Designing a minibinder against a DUF3052 protein

The target is a DUF3052 domain-containing protein from the Terrabacteria group of bacteria. Its binding site is built from a short stretch of strand and the loops and helices around it.

Target sequence: MVDSPLIKKLCIKSGQRMIIINPPVGYMDLLGALPEGVELATELEGTFDFIHLFVQTISELENFAPKVISALKYDGMLWIAYPKRTSKVKTDIYRDVGWDVIENAGLRGVSQIAINDVWSALRFRPAERVGK

The starting design is a helical minibinder of 65 residues: MSEEEIERELARAVKQAYFNQDYEAARRELRELGAGHPEIMRRVYRRYYAVMGPQFFAYLLEGLQ

The predicted pose of the binder on its target:
């Protein structure tokens, strides 16, 4: 069976240790089957190759960011999902607004995808890795 | 059942709902085994809340009241 479009968009690779934090109900069905060898953790302990975080507000982002950033391996895959401006979900995060806590930690947004009609996700990398 | 065994089974039920979307089986076990052990339920809830999130737990626990 081929990977779902979302698996490809998020660049989820076989053998990764990953964690999905605060997802909307039904996200695991939307995501589909994970590649072989992916370990999907249920606790934010140790170091991860891939972290996928969902937040609706800057306050939530600020609450999660220190633990998420410290748990991610250097230049690991970090996707932070937030509600689209066209959804009815109340949010104070937009593509270019609300990311101070991430940016002050030395990370920069490098690409964005649509997850579905409600959620966008922005990928972050260390600032010194941007363009590499 | 020891408290440790109860906690392990409740954690298993929560994880099955999260990974496999098997909410009704999880709710049944939470209802039958967890209702008499609110402190154990609270520990399980606390362990996974930060990762699985409030929306998952609201949906999972919807029919337990």

Every structure and every effect on binding described here is predicted by computation, not measured.

At the start, the binder's first helix sets Lys15, Tyr18 and Phe19 against the target, and its third helix adds Arg47, Tyr48, Val51 and Met52. Most of these gather around target Thr42 and Glu43. Binder Gln21 meets target Asp29, and binder Tyr59 meets target Val25. Each variant is made from the current lead, initially the starting design, and compared with it.

1. What happens when Gly53Leu puts a side chain on a binder loop? The variant is predicted to bind more weakly. Gly53 only grazes target Asn22, and with leucine the binder cannot be placed with confidence. The loop may need glycine's small size or its unusual backbone freedom.

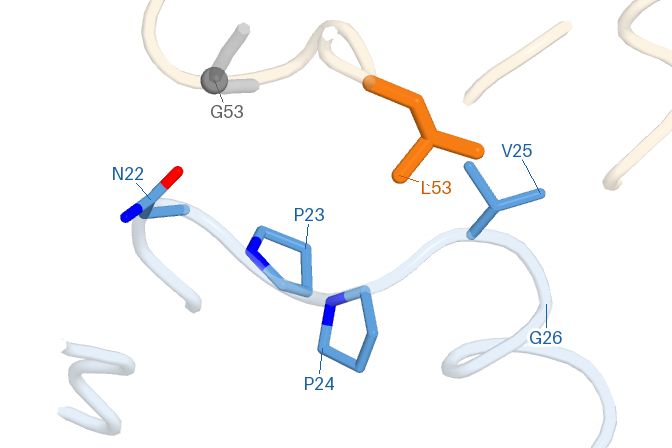
Gly53Leu is overlaid on the earlier design's pose, with the old residue gray, the new one orange and target Asn22 through Gly26 blue. Each close-up shows one of several predicted models, with close polar atoms joined by dashes; the text counts only contacts that most of the models share.

2. How does Gln55Ile, in the binder's fourth helix, affect binding? The predicted effect is negative. Glutamine lightly brushes target Pro24, Val25 and Gln56, while the isoleucine variant has no reliable placement. A flexible polar side chain may suit this rim of the interface better than a rigid hydrophobic one.

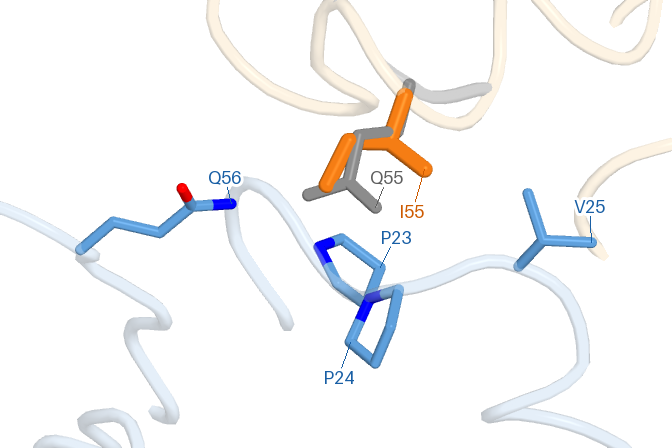
Gln55Ile is shown with target Pro23, Pro24, Val25 and Gln56.

3. What does Val51Glu do in the binder's third helix? It leads to weaker predicted binding. Valine rests against target Ile19, Thr42 and Glu43, and its backbone hydrogen-bonds to that of target Asn22. The glutamate's position is uncertain, but a negative charge would plausibly be unwelcome between a hydrophobic side chain and another glutamate.

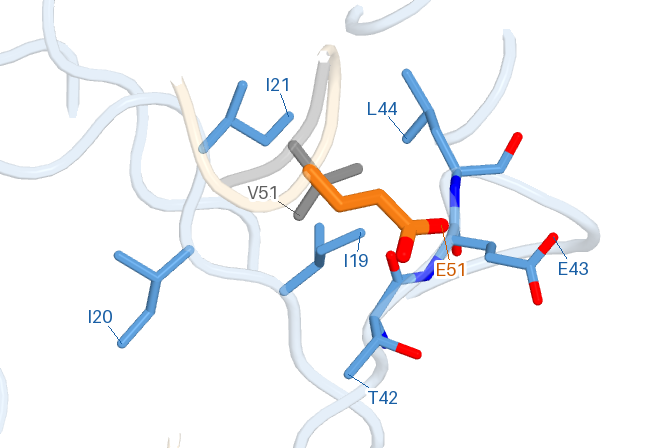
Val51Glu is overlaid on the earlier pose, beside target Ile19 to Ile21 and Thr42 to Leu44.

4. What about a smaller side chain there, with Val51Ala? This variant is also predicted to bind more weakly, and no dependable arrangement of the complex emerges. Alanine adds no charge and has the same backbone groups, so the loss suggests that valine's side-chain packing matters in its own right.

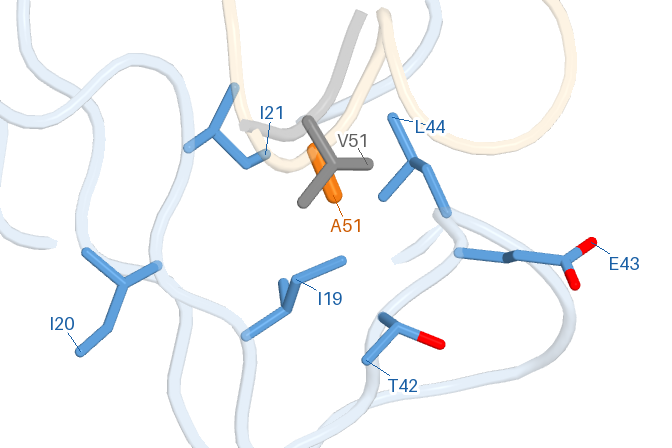
Val51Ala appears with target Ile19 to Ile21 and Thr42 to Leu44.

5. How does the binder respond to Tyr48Gly? The substitution has a negative predicted effect. Tyr48 lies against target Thr42 and Glu43, and without it the binder's position becomes unclear. Glycine removes that packing surface and may also loosen the third helix.

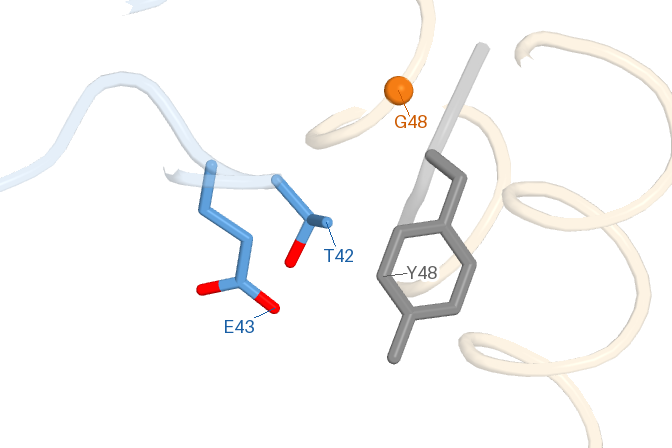
Tyr48Gly is shown beside target Thr42 and Glu43.

6. What follows when Tyr18Phe removes a hydroxyl from the binder's first helix? Predicted binding is about the same. Tyrosine hydrogen-bonds to the backbone of target Ile20 and touches target Pro23 and Met28. Phenylalanine keeps only the Pro23 contact, and binder Tyr48 also loses its contact with target Glu43. The hydrogen bond therefore seems dispensable, but the substitution is not carried forward.

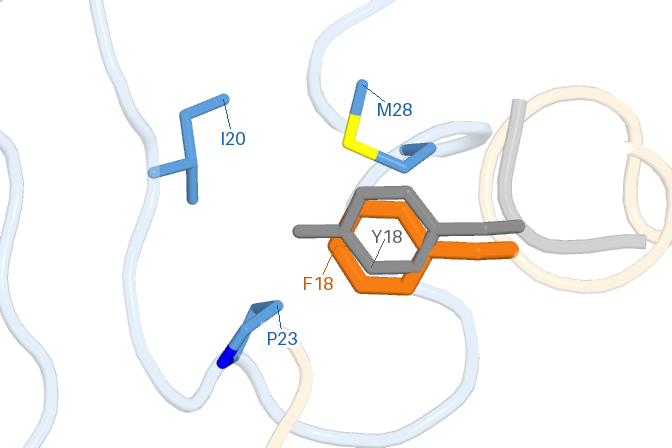
Tyr18Phe is drawn with target Ile20, Pro23 and Met28.

7. What comes of placing a positive charge near target Glu43, with Tyr48Arg? Binding is predicted to be weaker. Arginine could in principle pair with the glutamate, but the variant yields no trustworthy pose to support that. The charge apparently does not make up for the ring's packing against target Thr42 and Glu43.

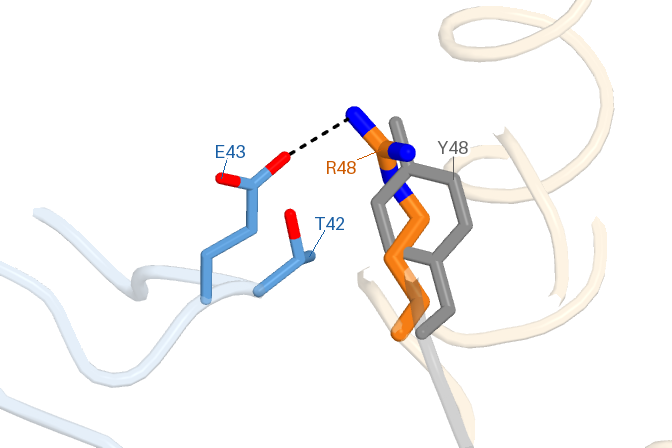
Tyr48Arg appears next to target Thr42 and Glu43.

8. How does Tyr48Phe compare with the current lead? Its predicted effect is roughly neutral, and tyrosine stays. This hints that the ring matters more than the hydroxyl. The variant's placement is uncertain, however, so the contacts cannot confirm that phenylalanine covers target Thr42 and Glu43 as tyrosine does.

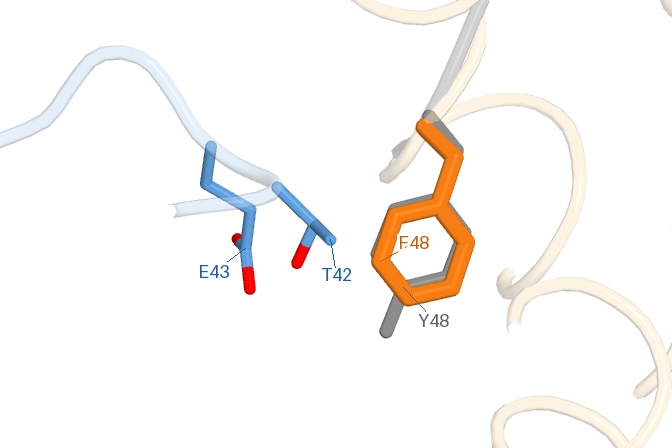
Tyr48Phe is shown with target Thr42 and Glu43.

9. What does a larger side chain do in Val51Tyr? The variant is predicted to bind more weakly. Valine's seat among target Ile19, Thr42 and Glu43 gives way to a poorly defined complex, perhaps because the ring lacks room. Together with glutamate and alanine, this points to a space suited to a medium-sized hydrophobic residue.

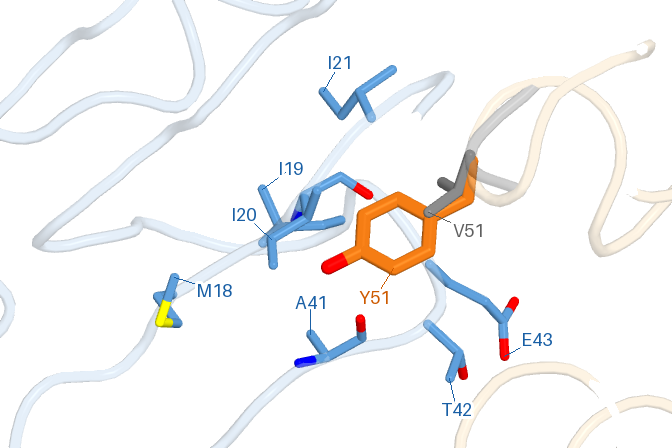
Val51Tyr is overlaid on the earlier pose, with target Met18 to Ile21 and Ala41 to Glu43.

10. What happens when Arg47Asp reverses a charge on the binder's third helix? The predicted effect is negative, so the starting design remains the current lead. Arginine leans on target Glu43, whereas aspartate cannot be reliably located. Repulsion between the acidic side chains is a likely cause, though aspartate is also shorter and less suited to a helix.

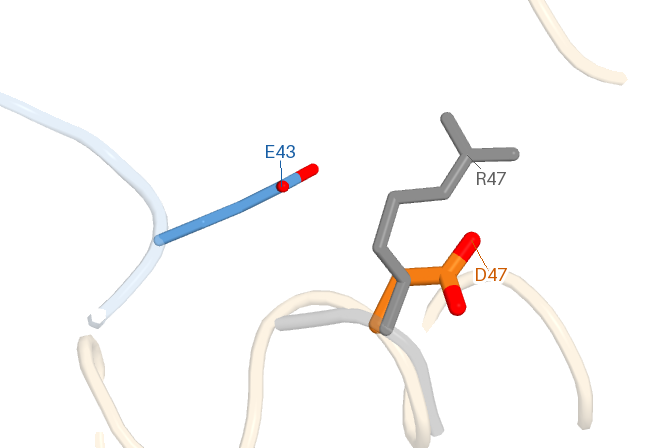
Arg47Asp is drawn beside target Glu43.

11. What happens when Phe19Ile trades a ring for a branched side chain on the binder's first helix? The variant is predicted to bind far more tightly and becomes the current lead. Isoleucine meets target Leu40 and Thr42, just as phenylalanine does. Elsewhere, binder Gln21 shifts its packing from target Asp29 to Met28, and binder Gln55 settles against target Pro24. The smaller side chain may let the binder seat better, though the contacts alone do not explain so large a gain.

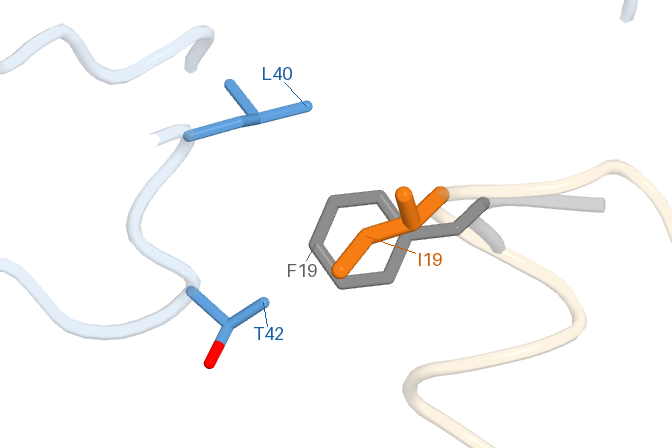
Phe19Ile appears with target Leu40 and Thr42.

12. What does a similar trade do next door, in Tyr18Leu? The predicted effect is strongly negative. Tyrosine bonds to the backbone of target Ile20 and lies against target Pro23 and Met28, but the leucine variant finds no convincing position. Since phenylalanine is tolerated in the starting design, the missing ring is the likelier cause, and aromatic rings often stack well against proline.

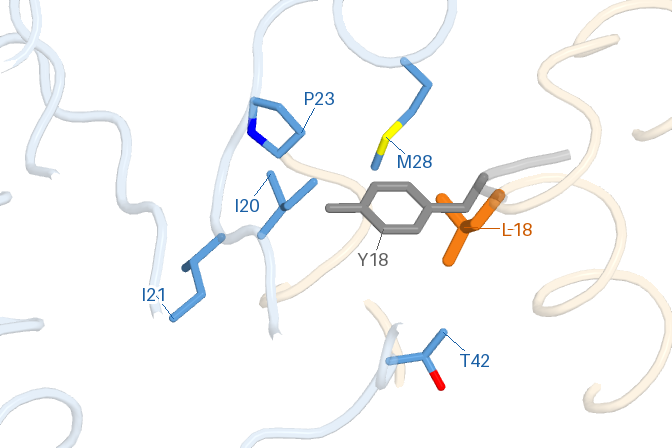
Tyr18Leu is overlaid on the earlier pose, among target Ile20, Ile21, Pro23, Met28 and Thr42.

13. How does a flexible hydrophobic side chain fare in Tyr48Met? This variant is predicted to bind much more weakly than the current lead. Methionine makes no lasting contact with the target, where tyrosine covers target Thr42 and Glu43. Of the replacements tried here, only phenylalanine holds level, which suggests a need for a flat aromatic ring.

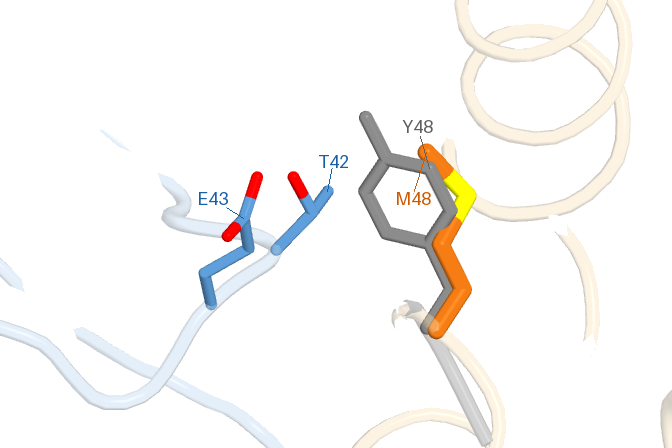
Tyr48Met is shown near target Thr42 and Glu43.

14. What is the effect of Leu61Phe in the binder's fourth helix? Predicted binding hardly changes, and leucine is retained. Neither side chain steadily touches the target. Binder Gln55 loses its packing against target Pro24, which suggests that this contact contributes little.

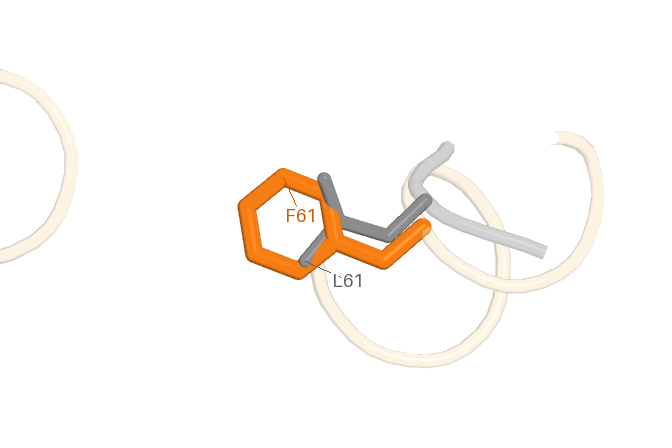
Leu61Phe is shown with no target residue close enough to draw.

15. How does the charge reversal Glu39Arg play out in the binder's third helix? The predicted effect is about neutral, and the current lead is unchanged. Neither glutamate nor arginine engages the target, so the charge here probably lies too far from the interface to matter.

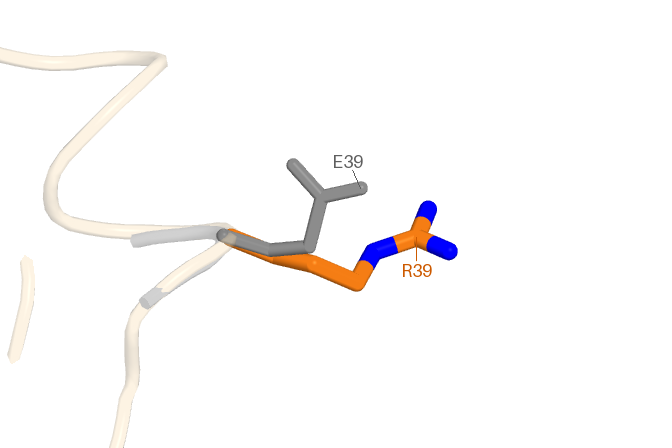
Glu39Arg appears without any target residue near enough to include.

16. What does Ala50Phe do farther along that helix? The variant is predicted to bind more tightly, and the substitution is kept. Alanine scarcely reaches target Ile21 and Phe64, whereas phenylalanine presses against target Leu44, Phe64 and Lys67. The ring probably covers a hydrophobic patch formed by the leucine, the phenylalanine and the carbon chain of the lysine. Binder Gln21 also regains its contact with target Asp29, while binder Gln55 no longer rests on target Pro24.

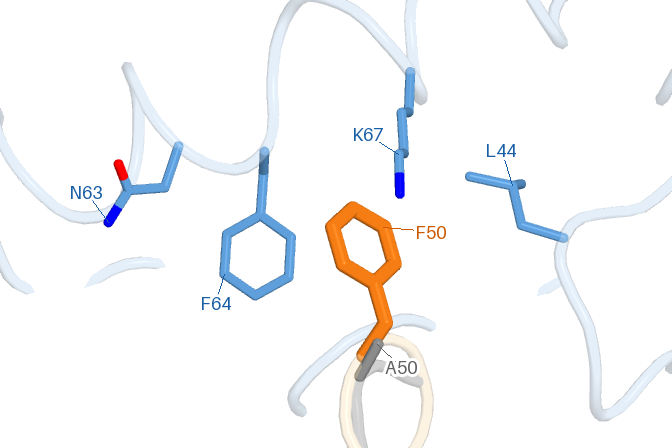
Ala50Phe is drawn with target Leu44, Asn63, Phe64 and Lys67.

The best design overall carries Phe19Ile and Ala50Phe, and is predicted to bind far more tightly than the starting design.

Final sequence: MSEEEIERELARAVKQAYINQDYEAARRELRELGAGHPEIMRRVYRRYYFVMGPQFFAYLLEGLQ

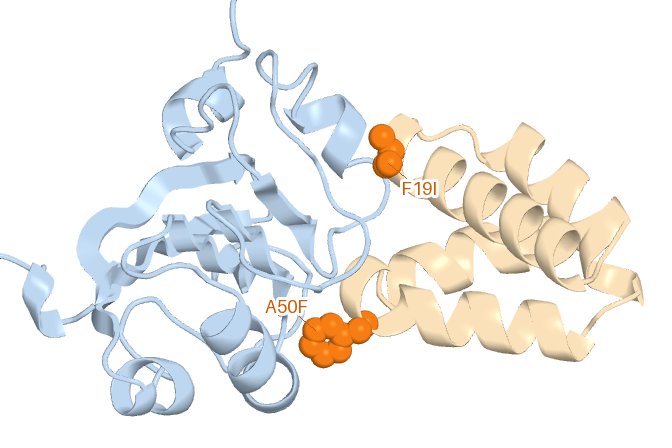
The final complex shows the target in pale blue and the binder in pale orange, with the side chains from Phe19Ile and Ala50Phe as orange spheres.

The final interface is modelled with confidence. Binder Lys15, Ile19, Tyr48, Val51 and Met52 surround target Thr42, and binder Arg47 forms a salt bridge with target Glu43. Binder Val51 also touches target Ile19 and Ile21 and keeps its backbone hydrogen bond to target Asn22. Binder Gln21 hydrogen-bonds to the backbone of target Gly26, and binder Tyr59 rests on target Val25. Binder positions 15, 21, 52 and 59 are not varied, so their preferences remain unknown.

For this target, the predictions favor hydrophobic side chains matched in shape to each spot. On the binder, that means aromatic rings at position 18, against target Pro23, and at position 48, against target Thr42 and Glu43, with the hydroxyl apparently optional at either. They favor isoleucine over phenylalanine at 19, phenylalanine over alanine at 50 to reach target Leu44, Phe64 and Lys67, and valine at 51. Binder Arg47, Gly53 and Gln55 each do better than the one alternative tried. The predictions argue against acidic side chains near target Glu43, a much smaller or larger residue at 51, and the loss of the ring at 18 or 48.